# Fitting a helical minibinder to an oily patch with charged edges

How do you cover a greasy protein surface that has charges scattered around it? Hydrocarbon side chains favor burial against other hydrocarbon, while lysine, arginine and glutamate need water or a polar partner. The target here, a 4Fe-4S single cluster domain-containing protein from Butyrivibrio, presents both kinds of chemistry on a largely helical site.

Target sequence: MKKVFQEAIFFVAEKGKKIGINREKLKASFFPLYRLFCRVEYKIFNQVYLYHVEIPVTQRCTLKCKDCSFMMPYFEHPKDYEVDKLLTYMDRLFECVDTIQIFRILGGEPFVYKELDKIISKALACNKVKTVDVVTNGTLVPSDKVLDTLRNSRLTVQISDYGDISYKKNELQKACMERGIKCVIRSMADKNWFSAGDLHFRGKVAADIKTQLKRCAGICRSFQNGKLYFCPRASFGTLLGIPNPPKDYVDFTCASDKNELRKQIYELNQRKGFLACNYCDEGTDEYRTIPPAEQIQDRNQVEKWRENIGKQ

The starting design was a minibinder of 65 residues: LRELFHEFMYELFFLLYDMFFGDDDSELTKKFKKELTELRDSGASAYEALDAFKRHFKKFEEAKR

Here is the predicted structure of the unmutated complex.
Amino acid sequence: MKKVFQEAIFFVAEKGKKIGINREKLKASFFPLYRLFCRVEYKIFNQVYLYHVEIPVTQRCTLKCKDCSFMMPYFEHPKDYEVDKLLTYMDRLFECVDTIQIFRILGGEPFVYKELDKIISKALACNKVKTVDVVTNGTLVPSDKVLDTLRNSRLTVQISDYGDISYKKNELQKACMERGIKCVIRSMADKNWFSAGDLHFRGKVAADIKTQLKRCAGICRSFQNGKLYFCPRASFGTLLGIPNPPKDYVDFTCASDKNELRKQIYELNQRKGFLACNYCDEGTDEYRTIPPAEQIQDRNQVEKWRENIGKQ
Amino acid sequence: LRELFHEFMYELFFLLYDMFFGDDDSELTKKFKKELTELRDSGASAYEALDAFKRHFKKFEEAKR
């Protein structure tokens, strides 16, 4: 069974390179393929696979992006997470998975987090984590202690270039190059962004949510202070006050049965919808483009945005 | 277990059909979809289906010359 499955996966990878499939077709095909892969791995081979997991280490950010995917400007009292708790939760997650292909460390802005070196080192010490990246907005150069932890063959620094407001991007890139740290700059200011909207309740029925999830095709899990959510919208939205039932996340904040947690991770990946989807425009006709990197200028807009949380 | 794996492998092959050939209207590709359906319904192994897929891919590449 495993040999023919691996041969089929290798064939897909080889021919996918050669044929040149359009981007929309690729996205539409990837999500059901990824879910089927996870189902075979779990049900047949007793393997728990996560493609992409993000860990937010802080709610603090150096920018106030109007349509931040993590809604950072709308946190009233942004906090740093306790490092010892994050390290404990990471151990519990890593005990329950067989592979994490990409483990992304971010925040807000991760370089404001004092103990970031401990989070990086924990992730790199885990052989189940195949690659690590650190995503930054290019407004800070971290300490030498943090820079030393970034030098690893499995780690890449991802600089999101928002134009002039990423005013330390070149200094940071230079610091990385001088130390042999893998670093890429990703231009974010020369193309429009997409917005999932505010957190108002949309009143969608289960069938519409199911259609939405298939179009959203989310493959990026959010590990928010010991709770594994399907997506960043669910995790950050919950912190901002949307309701989220316990069945919509996997809880690592308490010691629990490993086999039950493994089952819950699998089931999270196989879900056809979440309550948080009713607070989100991604995967719907309401999902629209916005100007890139637009900064909030008016505090009254923040207050009005916050008042809309949960309202229909 | 073996029956569950057989179901998953044919689900995989039909997803791959849609990905590679779903937009192709040719009689060659329509015939292949029928062949794949018949293999599934007859209980043919995952190796048999993979071989049929590889053969069709080769024919598809040759027809594009």
């Amino acid at each position: 069974m495993k040999k023919v499955f691996q041969e089929a996966i290798f064939f897909v990878a080889e021919k996918g390179k050669k044929i040149g499939i359009n981007r929309e077709k690729l996205k539409a095909s990837f999500f059901p393929l990824y879910r089927l892969f996870c189902r075979v791995e779990y049900k047949i081979f007793n393997q728990v696979y996560l493609y992409h997991v993000e860990i937010p280490v802080t709610q603090r950010c150096t920018l106030k992006c109007k349509d931040c995917s993590f809604m950072m400007p709308y946190f009233e009292h942004p906090k740093d997470y306790e490092v010892d708790k994050l390290l404990t939760y990471m151990d519990r997650l890593f005990e329950c998975v067989d592979t994490i292909q990409i483990f992304r460390i971010l925040g807000g802005e991760p370089f404001v987090y004092k103990e970031l070196d401990k989070i990086i080192s924990k992730a790199l010490a885990c052989n189940k984590v195949k690659t690590v990246d650190v995503v930054t907005n290019g407004t800070l150069v971290p300490s030498d202690k943090v820079l030393d932890t970034l030098r690893n063959s499995r780690l890449t620094v991802q600089i999101s270039d928002y134009g002039d407001i990423s005013y330390k991007k070149n200094e940071l890139q230079k610091a990385c190059m001088e130390r042999g740290i893998k670093c890429v700059i990703r231009s974010m200011a020369d193309k429009n962004w997409f917005s999932a909207g505010d957190l108002h309740f949309r009143g969608k029925v289960a069938a519409d949510i199911k259609t939405q999830l298939k179009r959203c095709a989310g493959i990026c899990r959010s590990f928010q202070n010991g709770k594994l959510y399907f997506c960043p919208r669910a995790s950050f939205g919950t912190l901002l006050g949307i309701p989220n039932p316990p069945k919509d996340y996997v809880d690592f904040t308490c010691a629990s049965d490993k086999n039950e947690l493994r089952k819950q991770i699998y089931e999270l990946n196989q879900r056809k919808g979440f309550l948080a989807c009713n607070y989100c425009d991604e995967g719907t006709d309401e999902y629209r483009t916005i100007p890139p990197a637009e900064q909030i200028q008016d505090r009254n807009q923040v207050e009005k945005w916050r008042e809309n949380i949960g309202k229909q | 277990l073996r029956e569950l794996f057989h179901e998953f492998m044919y689900e995989l092959f039909f997803l791959l059909y849609d990905m590679f050939f779903g937009d192709d209207d040719s009689e060659l590709t329509k015939k292949f979809k029928k062949e794949l359906t018949e293999l599934r319904d007859s209980g043919a192994s995952a190796y048999e289906a993979l071989d049929a897929f590889k053969r069709h891919f080769k024919k598809f590449e040759e027809a594009k010359r």

Every structure and binding effect described here is a computed prediction, not a measurement. A script chose the replacements, and each mutant was built on and compared with the current lead, the best design up to that point.

## Along the binder's first helix

The first mutant carried F5->M and F20->A, and its hold on the target was predicted to loosen. The binder's F5 had rested against the target's M1, V4, F5 and I44, while its F20 had covered target K15, G16, I19 and I21. The mutant could not be placed reliably. Losing aromatic surface at both ends of the helix was a plausible cause, though neither replacement was tested alone.

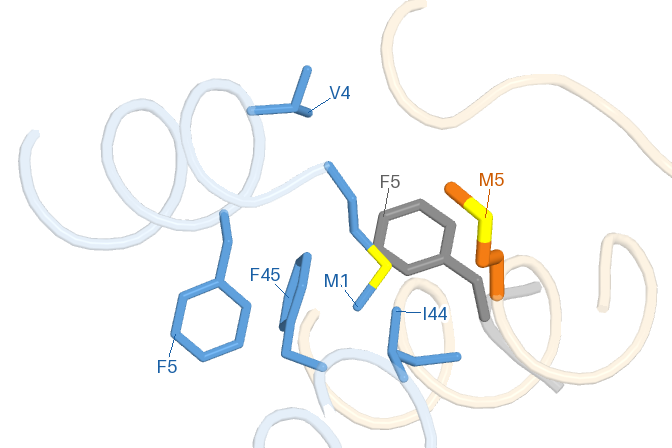
F5->M near target M1, V4, F5, I44 and F45, with the old side chain gray, the new one orange and target residues blue. Each close-up shows one of several predicted models, with close polar atoms joined by dashes; the text follows the consensus of the predictions, so the two can differ.

With L4->F and M19->V, predicted engagement faded sharply. In the first helix, L4 had touched target I44, and M19 had reached target I21, S29 and L33. No dependable complex emerged. Valine is shorter than methionine and less comfortable in a helix, but the added bulk at position 4 could also have been responsible.

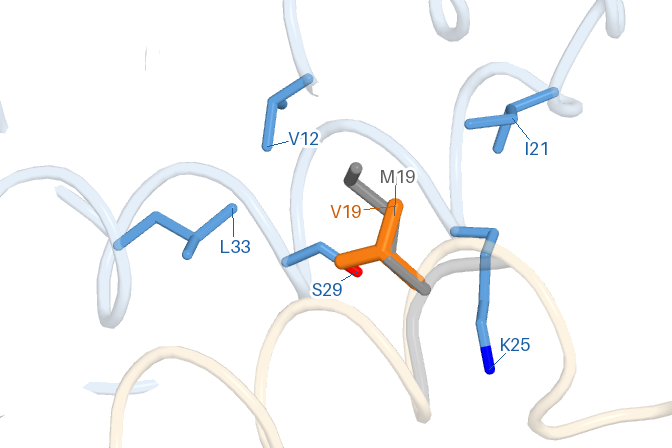
M19->V, laid onto the earlier design's pose, near target I21, S29 and L33.

For F8->Y, the computed verdict was a greatly improved binder, and it became the current lead. Tyrosine met the same target residues as phenylalanine had: L36, R39, V40, K43 and I44. Elsewhere, binder F20 picked up target V12. A ring with a polar tip may suit this mix of hydrocarbon and positive charge, but no new hydrogen bond appeared, and the contacts hardly explained so large a gain.

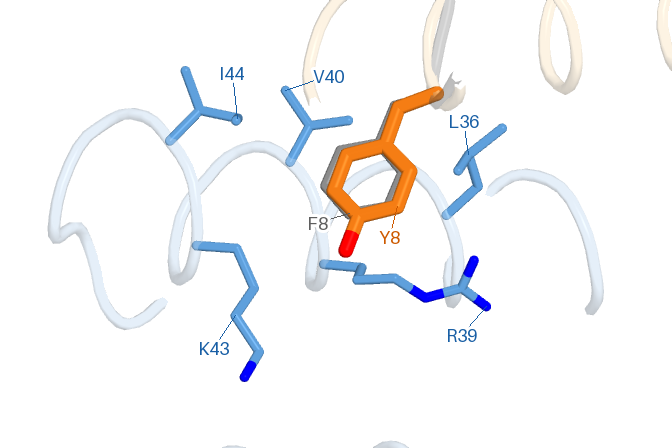
F8->Y among target L36, R39, V40, K43 and I44.

## The third helix and the target's first helical stretch

With L1->W and F57->E in place, the binder was predicted to fall far short of the current lead. L1, at the start of the chain, had touched target I44. F57, in the third helix, had lain across target F11, I19 and K15. The mutant's position was uncertain. Glutamate might have paired with that lysine, but probably made a poor cover for the oily residues beside it; the tryptophan's share was unknown.

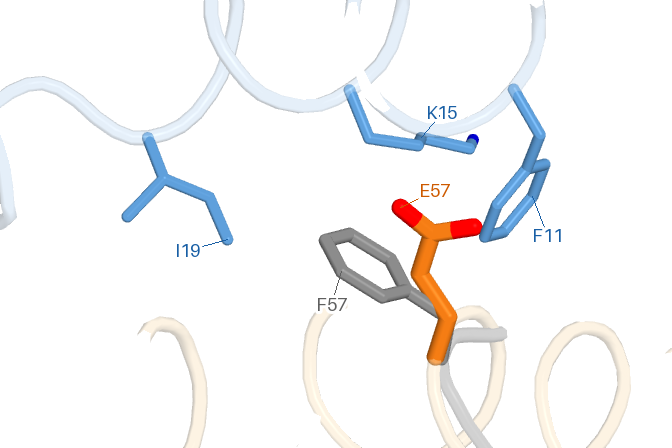
F57->E, laid onto the earlier design's pose, beside target F11, K15 and I19.

When K54->E was made, the binder was expected to bind worse. Both side chains touched target F11. Elsewhere, binder F5 lost target V4 and F5, and binder L16 lost target L33, while a few other hydrophobic contacts formed. These shifts offered no clear explanation, although lysine's longer hydrocarbon stem may be the better neighbor for an aromatic ring.

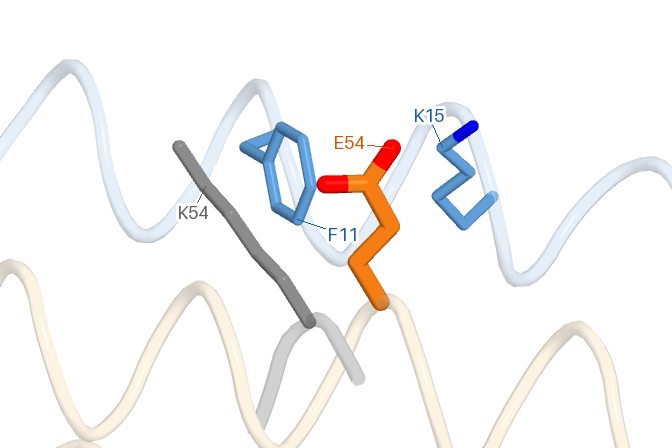
K54->E beside target F11 and K15.

With L16->A and L50->F installed, the model gave a superior binder, which took over as the current lead. In the first helix, alanine only grazed target V12, where leucine had met both V12 and L33. In the third, F50 kept leucine's contacts with target E7 and A8 and extended to F11. Binder M9, L12 and F13 also found new partners, though Y8 lost target K43 and L12 lost target F5. Shrinking one side chain while enlarging another may have let the helices settle better, so the credit belonged to the pair.

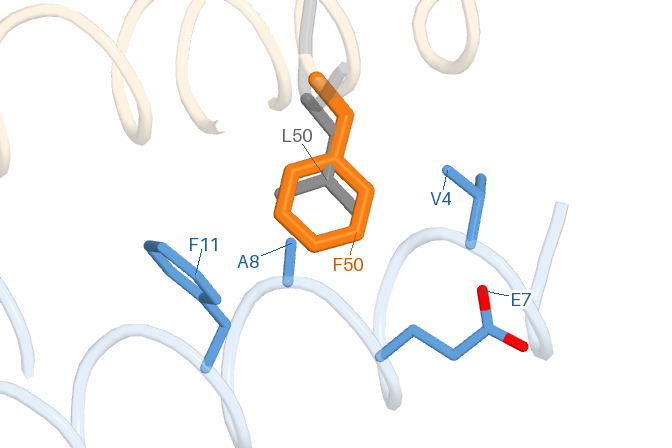
L50->F against target V4, E7, A8 and F11.

Given L1->N and Y47->E, the binder's hold was predicted to tighten, and this mutant became the current lead. Asparagine only brushed target I44, which leucine had leaned on, and glutamate kept tyrosine's contact with target V4. Binder F13 lost target A8. The contacts did not account for the gain, but it suggested that these positions did not need large hydrophobic groups.

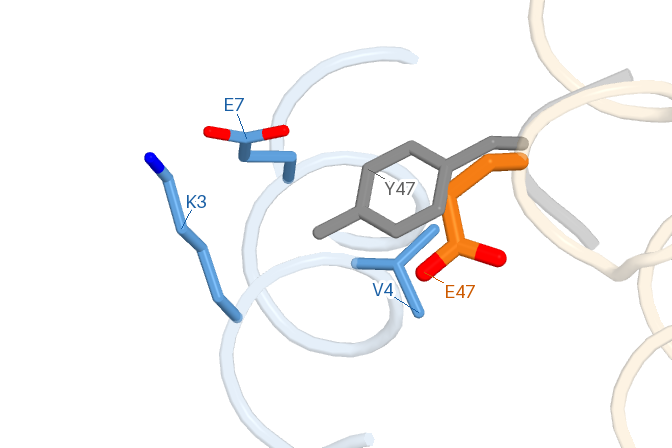
Y47->E near target K3, V4 and E7.

The mutant with E47->D and F50->W likely engaged the target more weakly. The shorter aspartate nearly lost target V4. Tryptophan kept target E7, A8 and F11, added V4 and formed a hydrogen bond to E7, but binder F53 and K54 both came away from F11. The larger ring may have gained its contacts at its neighbors' expense, though the aspartate could also have mattered.

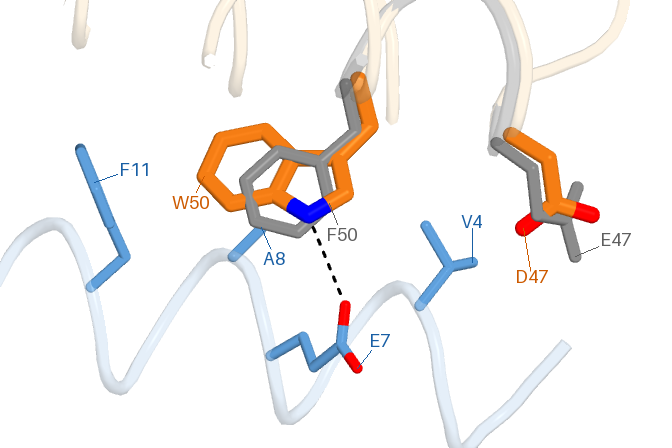
F50->W and E47->D near target V4, E7, A8 and F11.

## Around the target's S29 and L33

For L15->M with M19->L, the predicted verdict was a roughly equivalent binder, so the current lead stayed. Methionine at 15 kept target P32 and L33 but lost L36. Leucine at 19 traded target S29 and L33 for L26. The salt bridge between binder E61 and target K15 also vanished. This region seemed to tolerate an exchange of similarly sized hydrophobic side chains.

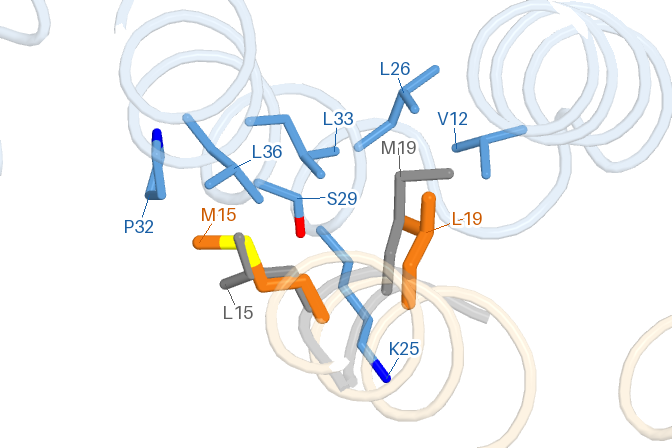
M19->L and L15->M near target L26, S29, P32, L33 and L36.

With R2->E and M19->L in place, the binder about matched the current lead in the prediction. Position 2, early in the first helix, only skimmed target M1 with either charge. This time L19 kept target S29, exchanged L33 for I21 and gained a hydrogen bond to K25 involving the backbone. Leucine had now taken different partners in two mutants, suggesting a loose fit at 19.

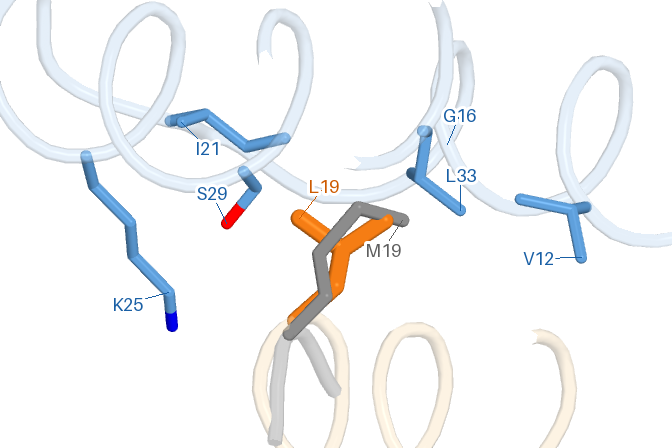
M19->L near target I21, K25, S29 and L33.

When L15->M and F60->W were made, the binder was expected to bind about equally well, and neither was kept. M15 again held target P32 and L33 without L36, and binder E61 again lost its salt bridge to target K15. In the third helix, W60 reached target I19, where phenylalanine had no steady contact. The changes may have been minor, or may have cancelled.

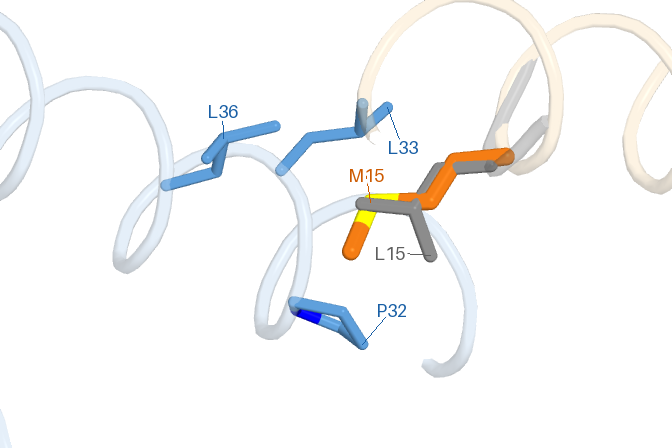
L15->M beside target P32, L33 and L36.

## Aromatic and charged contacts on both helices

With E11->Y and F50->N installed, the model gave a far inferior binder. E11, in the first helix, had touched target L36 and formed a salt bridge with R39, while F50 had covered target E7, A8 and F11. No trustworthy pose was found. A small polar amide probably could not replace that ring, although tyrosine at 11 may have added to the damage.

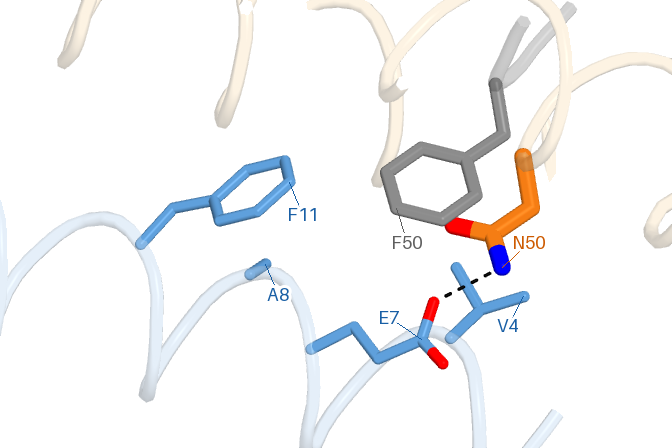
F50->N near target V4, E7, A8 and F11.

Given A16->F and F50->Y, the predicted hold loosened greatly. F16 pressed against target A8, V12 and L33, a surface alanine had scarcely reached. Y50 kept the old ring's partners, added target V4 and hydrogen-bonded to the backbone of E7. Meanwhile binder F53 lost target F11, and binder F5 lost target V40. Despite new contacts here and elsewhere, the added bulk may have disturbed how the helices sat.

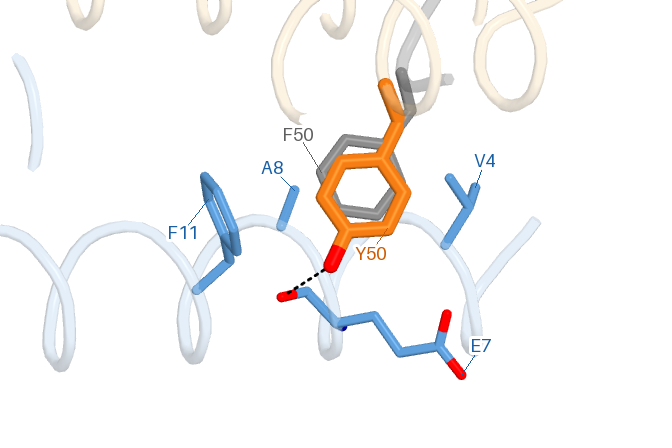
F50->Y against target V4, E7, A8 and F11.

The mutant with F5->Y and E47->P likely engaged the target less well. The binder's F5 had been nestled among the target's M1, V4, F5, V40, I44 and F45. Tyrosine kept only M1 and I44, adding a hydrogen bond to the M1 backbone. Its hydroxyl may have kept the ring out of this oily pocket. Proline still touched target V4, but its effect on the third helix could not be separated out.

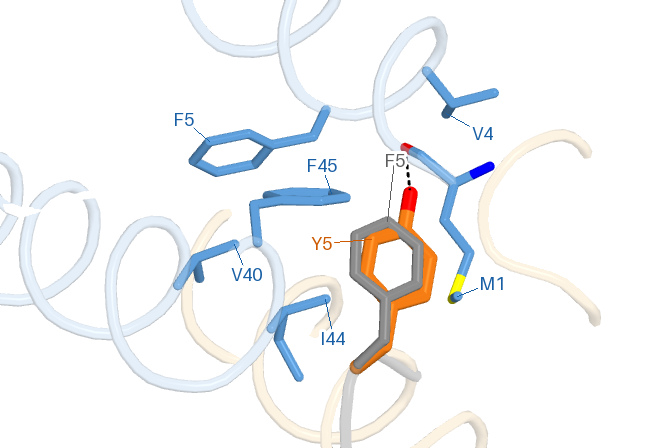
F5->Y among target M1, V4, F5, V40, I44 and F45.

For E11->D, the computed verdict was an essentially equivalent binder, leaving the current lead in place. The shorter acid still touched target L36 but lost the salt bridge to R39. That ion pair apparently contributed little, as is common when water competes for both charges.

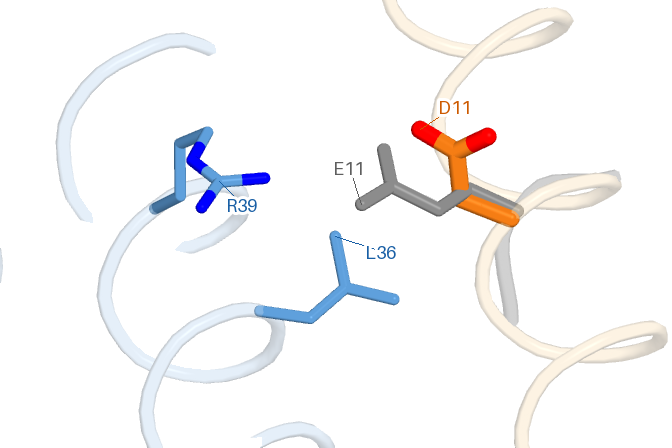
E11->D beside target L36 and R39.

## Near the target's V4, F5 and I9

With L12->K and A46->Q in place, the binder was predicted to underperform the current lead badly. L12, midway along the first helix, had lain against target I9 and L36, and the small A46 in the third helix had met target V4. The model could not settle on a complex. Burying lysine between hydrocarbon side chains would be costly, and glutamine may also have been too large for its spot.

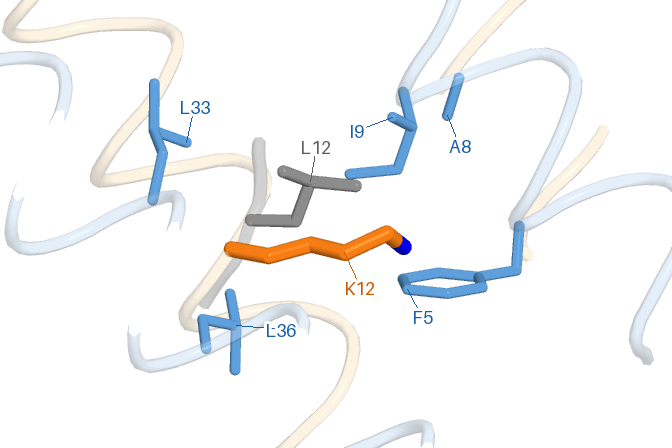
L12->K, laid onto the earlier design's pose, near target F5, I9, L33 and L36.

When R2->F and F5->D were made, the binder was expected to bind far worse. R2 had only skimmed target M1, whereas binder F5 had filled the pocket running from target M1 to F45. Again no reliable pose emerged. Aspartate was the likelier culprit, since it swapped a well-enclosed ring for a charge, though it was not tested alone.

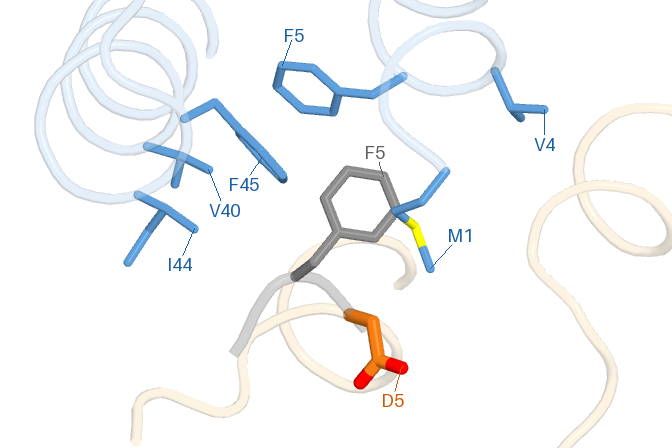
F5->D among target M1, V4, F5, V40, I44 and F45.

## What the target wants from a binder

The best design overall carried F8->Y, L16->A, L50->F, L1->N and Y47->E. It was predicted to bind far better than the start, with a confidently modelled interface.

Final sequence: NRELFHEYMYELFFLAYDMFFGDDDSELTKKFKKELTELRDSGASAEEAFDAFKRHFKKFEEAKR

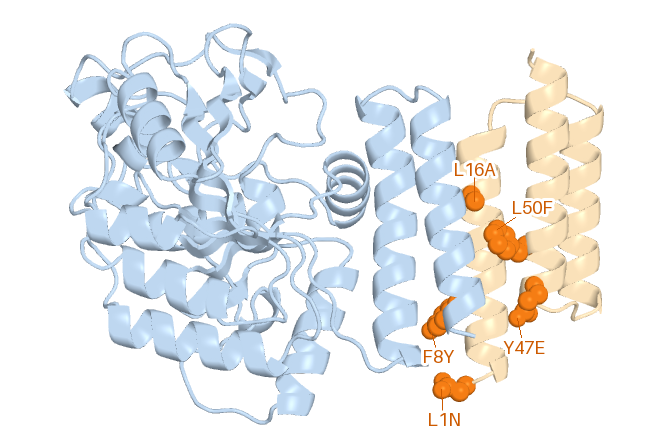
The final complex, with the target pale blue, the binder pale orange and side chains that differ from the start as orange spheres.

The predictions favor a continuous hydrophobic face on the binder's first helix. It needs phenylalanine at 5 for the pocket around target V4, F5, I44 and F45, leucine at 12 against target I9 and L36, and F20 over target V12 and I19. Tyrosine at 8, beside target R39 and V40, was the only replacement to give a predicted gain on its own. Leucine or methionine served at 15 and 19.

On the third helix, the predictions favor F50, F53, K54 and F57 gathered around target F11. Alanine suited 16 when paired with F50, and alanine stayed at 46. Positions 1 and 47 accepted polar residues, while the salt bridges from binder E11 and E61 appeared dispensable.

The predictions argue against glutamate at 54 and, less certainly because those replacements came in pairs, against charges at 5, 12 or 57, a large ring at 16, and departures from phenylalanine at 5 or 50. Extra hydrogen bonds did not rescue mutants that lost hydrophobic contacts, so keep the oily surface closely covered and leave the charges at its edges.